A histidine in a loop of the target, a RidA family protein from Eubacteriales, was a meeting point for the starting minibinder, which touched it with both a helix and its final residue. All structures and binding effects described here were inferred by computation, and none was measured.

Target sequence: MGRFEYLEGEVPDIPCAAAVKTSTHVYVSGTAVFQDEQGNVISDVKDQTCKCLNKIEQILSKWDLTRKDIVMVTVFVRGKENFMGMNEAYRGFFGDVFPSRTACVSDLGHPDMLVEISCVACL

Starting binder, 68 residues: MKLSKEIREIALEIIEKYAKAKSAAGMQYAVGMADLAGASPEELEAVRELTKKVAKEKGLKMNDYHPF

Co-folded model of the target and the binder:
């Protein structure tokens, strides 16, 4: 009945959906992966970027979308020194055709987070 | 493990809440809140170790972090 379909986040009591689907687009909230399966900090921004982008694609797959359907990406990177490593992994993920993008150096919401990424995908 | 009383209370409250909810992503919030409360690097590491221990006991994957 509602106009929008919501994918709930995995963290209760945090005031955002993991993603929201409209009739035309899917909006994926800022996503970050900064620990491995053993809970160790991932200190390499390239690895955090790869895992973050793969997680975003996993979320999009709920609606049968892939990285090819992404039209806008917002990237926040901690520290200028991490920008090139982020771009290296980012280029590896998208290959030859890139969505539109805003990338910014910023402080982030967790001390171990080096990169946080959101996106908009088109149905 | 030398946590100040304040940092220990913040970390345990969050870890226990999200352990009950079976949310490893939520437990990562304990480190973030400890940092905001002024935890030293040594205290942050202690909180990370505690979250890893609890996540392992509950069988939760730590790399399924979602929006902060």

That histidine, His110, contacted binder residues Gln28, Val31 and Phe68. The binder's first helix lay against target residues Val11 to Asp13, its third reached Gly39, Asn40 and Asp112, and its C-terminal tail ran along the target loop containing Gly30 and Phe34. Each variant was made from, and compared with, the best design so far, called the template.

Y18E/R48Q replaced the binder's Tyr18, which rested on target Val11 and Pro12, and Arg48, which formed a salt bridge with target Asp112. The variant ranked lower, and no reliable binding pose emerged. Losing the aromatic packing or the charge pair could have been responsible.

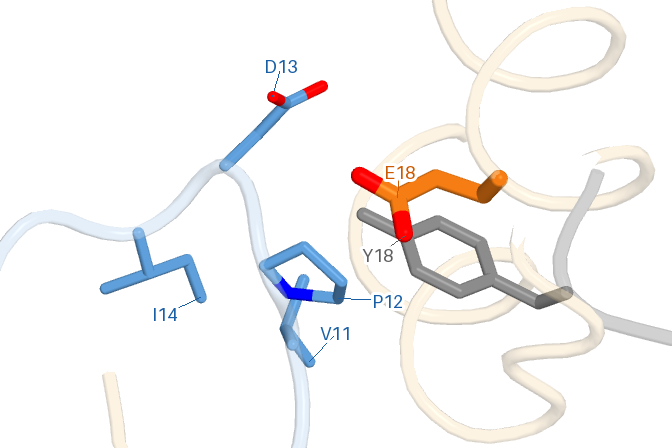
Y18E beside target Val11, Pro12 and Asp13, with the old side chain gray, the new one orange and target residues blue. These views use one predicted model apiece and draw its polar contacts as dashes; some don't hold up in repeat predictions, and the text doesn't count them.

H66M changed a tail histidine that hydrogen-bonded to target Glu10 and Lys55 and touched Ile59. The predicted effect was neutral, and the template stayed. Met66 lay against target Phe34 and made a backbone hydrogen bond with Ala32, apparently trading one set of contacts for another of similar worth.

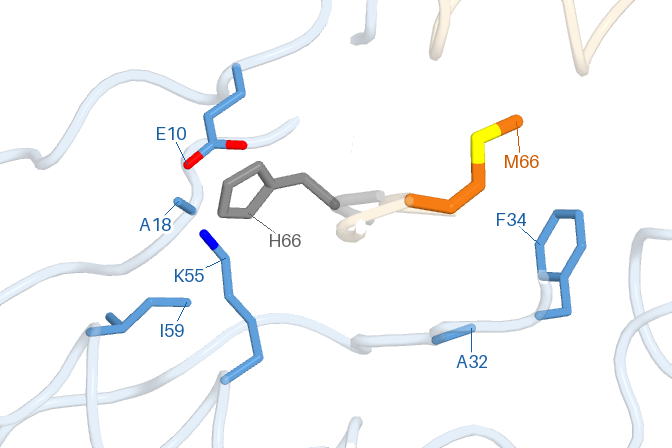
H66M with target Glu10, Ala32, Phe34 and Lys55.

K17Y/V31A/D35Q altered three helical positions: Lys17 had paired with target Asp13, Val31 had touched His110, and Asp35 had touched Pro111. It came out far behind in the prediction and could not be placed with confidence. A lost salt bridge and thinner nonpolar packing were both plausible causes.

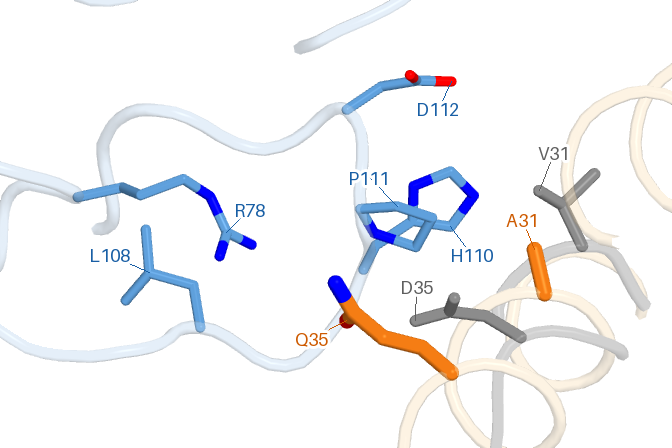
V31A and D35Q near target Arg78, His110 and Pro111.

S23F/V31Y put aromatic rings in place of Ser23, a loop residue hydrogen-bonded to the backbone of target Glu10, and Val31, next to target His110. The predicted effect was strongly negative. With no dependable pose to inspect, crowding by either ring or loss of the serine's bond remained conjecture.

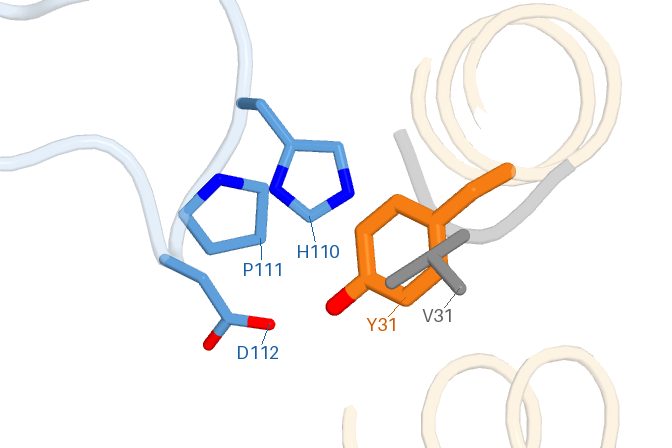
V31Y beside target His110, Pro111 and Asp112.

K52T/K61T shortened two binder lysines. Lys52, in the third helix, touched target Gly39 and hydrogen-bonded to Asn40, while Lys61 only grazed Glu37. This variant ranked lower and its placement was uncertain. Removing two positive charges may have made the binder a poorer match for an acidic stretch of the target.

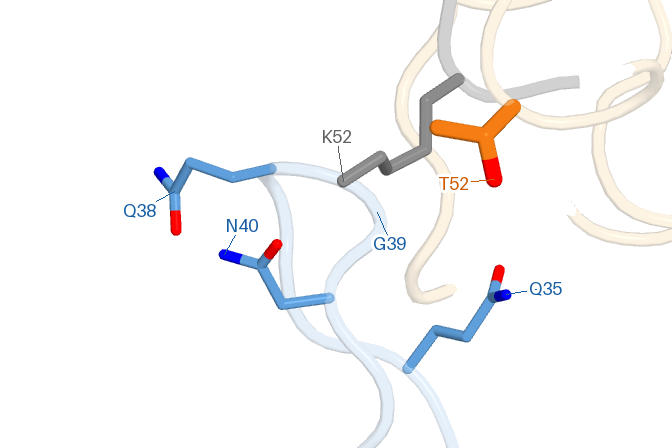
K52T near target Gln38, Gly39 and Asn40.

In A25V/R48H/N63R, the outgoing Ala25 had brushed target Val11, Arg48 had paired with Asp112, and Asn63 had rested on Asp36 and Glu37. The combination came out behind in the prediction. It yielded no trustworthy pose, so contacts could not identify the cause.

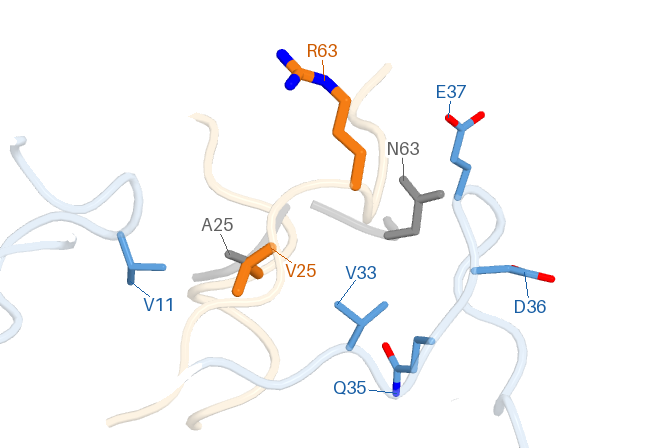
N63R and A25V with target Val11, Asp36 and Glu37.

D35Y replaced the second-helix aspartate that leaned on target Pro111. The predicted effect was positive, and the variant became the template. Tyr35 hydrogen-bonded to target Arg78 and Asp107 and covered Gly109, His110 and Pro111, while binder Val31 also gained contact with Pro111. Tyrosine probably suited this spot because its ring could lie along the loop while its hydroxyl reached polar groups beyond.

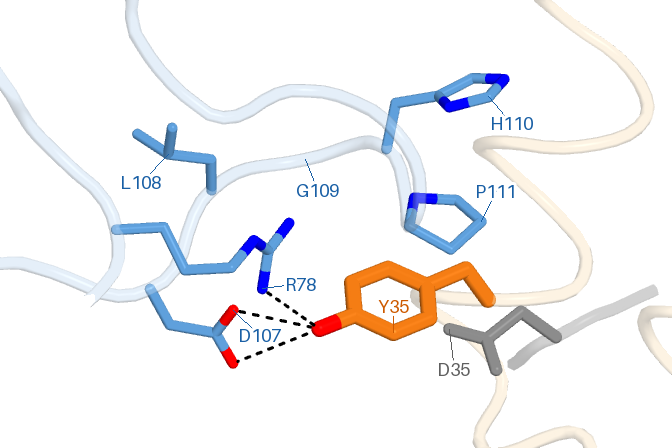
D35Y among target Arg78, Asp107, His110 and Pro111.

K17P/D64Y removed Lys17's salt bridge to target Asp13 and replaced the tail's Asp64, which in this template touched target Val33. It ranked lower. Pro17 made no lasting contact, and Tyr64 lay against target Glu10. Besides giving up the charge pair, proline may have strained the first helix, although its effect was not separated from the tyrosine's.

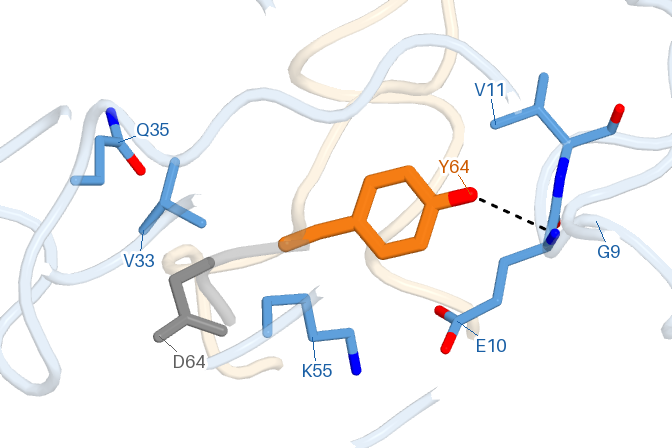
D64Y near target Glu10, Val33 and Gln35.

Y65D exchanged a tail tyrosine that by now nestled against target Ala18, Thr31, Lys55 and Ile59. The mutation came out behind in the prediction. Asp65 formed a salt bridge with target Lys55 but sat near the likewise negative Glu10. In this template, the new charge pair seemingly did not repay the loss of the ring's broad packing.

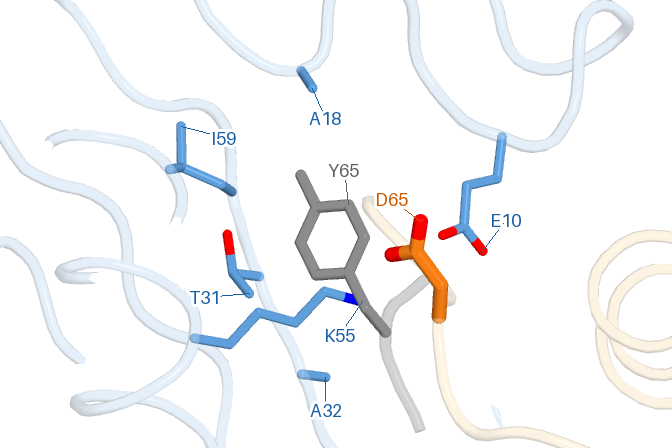
Y65D with target Glu10, Ala18, Thr31, Lys55 and Ile59.

A25M/F68G enlarged Ala25, which touched target Glu10, and stripped the side chain from Phe68, which touched target Ile14, His110 and Met113. The variant ranked about level and was not kept. Met25 reached target Glu10 and Val11, while Gly68 made only glancing contacts. Binder Tyr65 and Pro67 picked up target His110 and Met113, respectively, perhaps compensating for the missing ring.

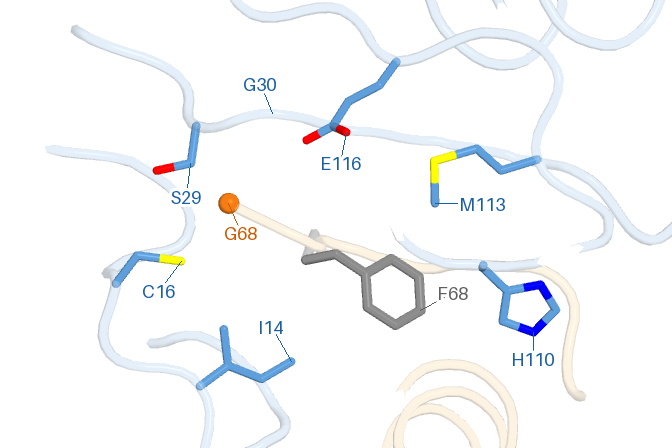
F68G near target Ile14, His110 and Met113.

D64S/P67H changed two tail residues: Asp64, against target Val33, and Pro67, which skimmed target Ile14, Ser29 and Gly30. It came out ahead in the prediction, and both mutations were carried forward. Ser64 hardly met the target, but His67 settled on Ala18 and Thr31 and hydrogen-bonded to Thr31 and the Gly30 backbone. These contacts suggested that histidine filled an underused site, though shedding the aspartate's charge may also have helped.

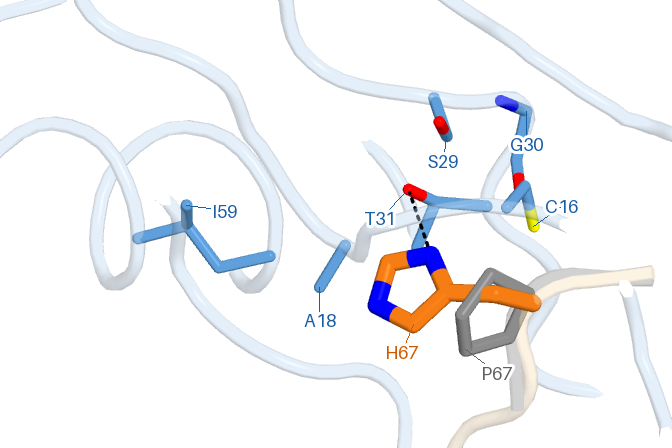
P67H beside target Ala18, Gly30 and Thr31.

Y35D/H67P restored two starting residues, removing Tyr35 from target Arg78, Asp107, His110 and Pro111, and His67 from target Ala18, Gly30 and Thr31. The predicted effect was negative. The binder shifted, with Asp35 touching only target Pro111 and Pro67 resting on Thr31, Ala32 and Met113. Hydrogen bonds were lost at both positions, a likely source of the decline.

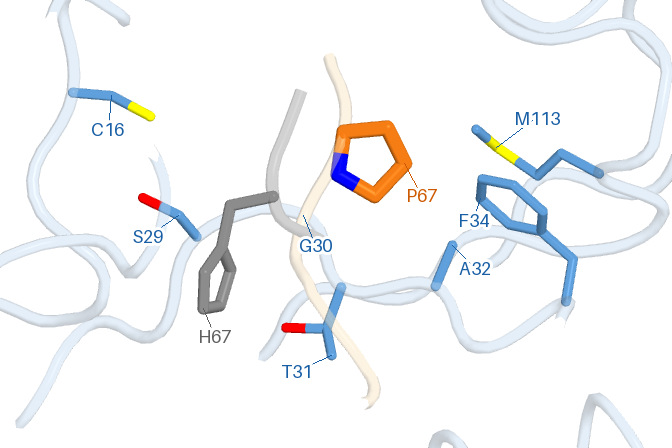
H67P with target Gly30, Thr31, Ala32 and Met113.

K17L/L44E/F68M replaced Lys17, the partner of target Asp13; Leu44, a third-helix residue just within reach of target Pro111; and Phe68, on target His110 and Met113. It ranked far lower. Leu17 scarcely reached Asp13, and binder Tyr18 lost its hold on that residue too. Glu44 met target Pro111, and Met68 met Gly109, Met113 and Glu116. Leaving Asp13 unpaired or adding an acid near an acidic loop might explain the drop.

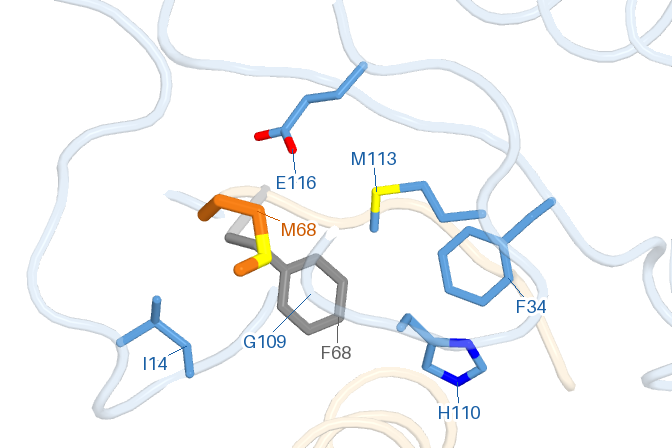
F68M among target Gly109, His110, Met113 and Glu116.

Y35D alone took away the tyrosine bonded to target Arg78 and Asp107. The variant came out behind in the prediction. Asp35 retained only the contact with target Pro111, and binder Val31 and Leu36 lost packing on the same loop. This supported the inference that Tyr35 both contributed directly and helped seat its helix.

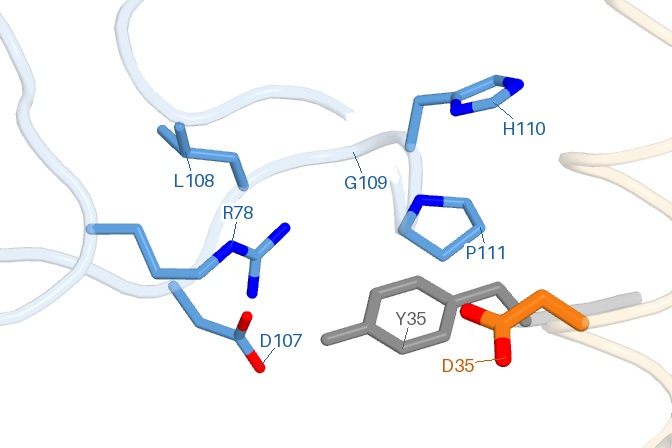
Y35D near target Arg78, Asp107 and Pro111.

M62P/H66M altered the tail at Met62, which touched target Gly39, and His66, which in this template lay on target Phe34 and shared a backbone hydrogen bond with Ala32. It ranked higher and became the template. Pro62 spread across target Glu37, Gln38 and Gly39, while Met66 kept the histidine's contacts. Proline's wider contact and stiffer backbone offered a possible explanation, but H66M had been neutral only in an earlier template, so the credit remained shared.

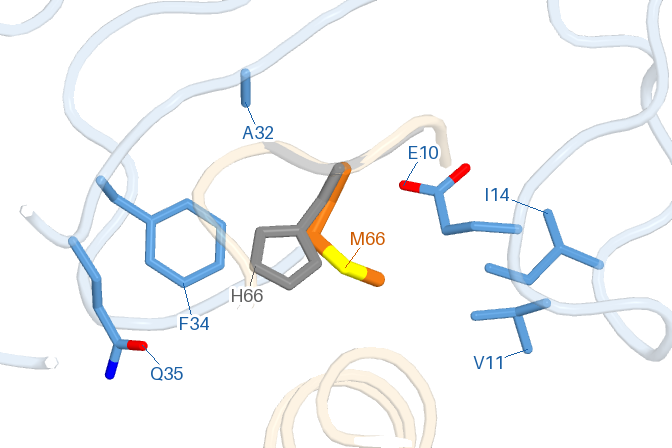
H66M beside target Ala32 and Phe34.

Q28Y/L44Y introduced tyrosines at Gln28, which touched target Phe34 and hydrogen-bonded to His110, and at Leu44, now against target Pro111. The predicted effect was large and negative. Tyr28 lay on target Gln35 instead of Phe34 and had a backbone hydrogen bond to His110, while Tyr44 stayed on Pro111. The rings may have been too bulky, though the contacts did little to explain the size of the loss.

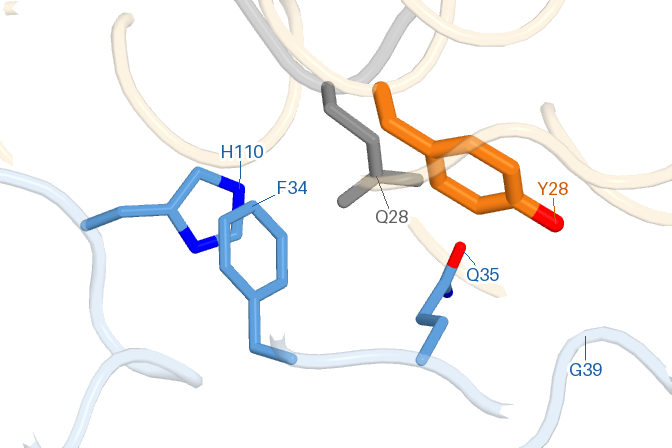
Q28Y with target Phe34, Gln35 and His110.

Y29Q/R48Q substituted glutamine for Tyr29, a second-helix residue covering target Val11, Asp13 and Ile14, and for Arg48, paired with target Asp112. It came out about even in the prediction, leaving the template unchanged. Both glutamines made only faint contact. New hydrogen bonds from binder Lys52 and Ser64 to the target backbone at Gly39 and Phe34 may have offset the losses.

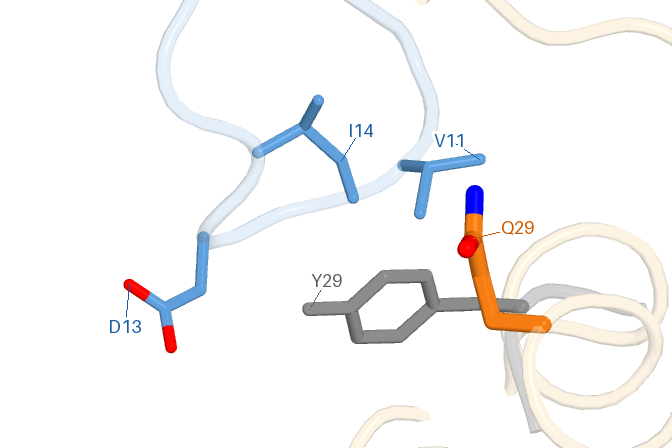
Y29Q near target Val11, Asp13 and Ile14.

L12E/E13K/Y65D changed two first-helix residues with no persistent target contact, along with Tyr65, which now touched only target Glu10 and Lys55. The variant ranked higher, and all three mutations were kept. Glu12 and Lys13 stayed off the interface, Asp65 formed a salt bridge with target Lys55 despite nearby Glu10, and binder Ser64 gained a hydrogen bond to the backbone of target Phe34. Y65D alone had ranked lower earlier, but binder His67 had since taken over target Ala18 and Thr31, possibly making the ring dispensable. The helix mutations could also have helped indirectly.

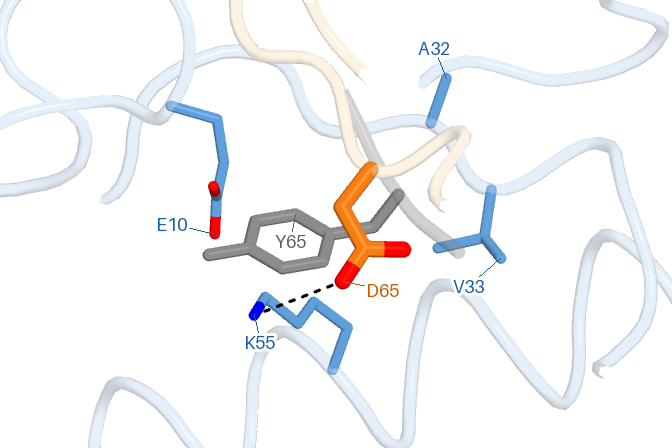
Y65D beside target Glu10 and Lys55.

That variant was the best design overall. It carried L12E/E13K/D35Y/M62P/D64S/Y65D/H66M/P67H, ranked far higher than the start and had a confidently predicted interface.

Final binder: MKLSKEIREIAEKIIEKYAKAKSAAGMQYAVGMAYLAGASPEELEAVRELTKKVAKEKGLKPNSDMHF

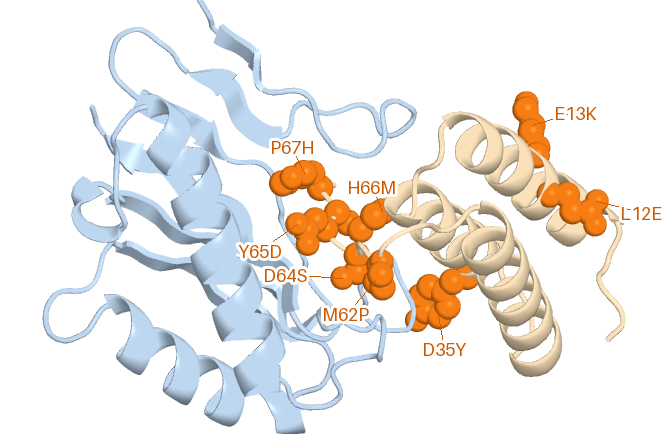
The whole final complex, with the target pale blue, the binder pale orange and side chains that differ from the start shown as orange spheres.

The predictions favored a binder that covered the target's His110 loop with its second helix. The clearest preference was for tyrosine over aspartate at binder position 35, where it packed against the loop and hydrogen-bonded to target Arg78 and Asp107. Beside it, the modestly sized Gln28 and Val31 were retained, as were Lys17 and Tyr18 facing target Asp13. Every variant replacing one of these four ranked lower, though always with other mutations present.

In the tail, the favored arrangement had Pro62 on target Gln38 and Gly39, a small polar Ser64 bonding to the target backbone, Met66 on target Phe34, and His67 offering both a ring and a hydrogen bond to target Thr31. An acidic residue at binder position 65, facing target Lys55, was favored only in the remodelled tail and alongside L12E/E13K. The side chains of binder Tyr29, Arg48 and Phe68 appeared more negotiable. The changes to avoid, judging from combined mutations, were aromatic bulk at binder positions 28, 31 and 44 and loss of the positive charge at position 17.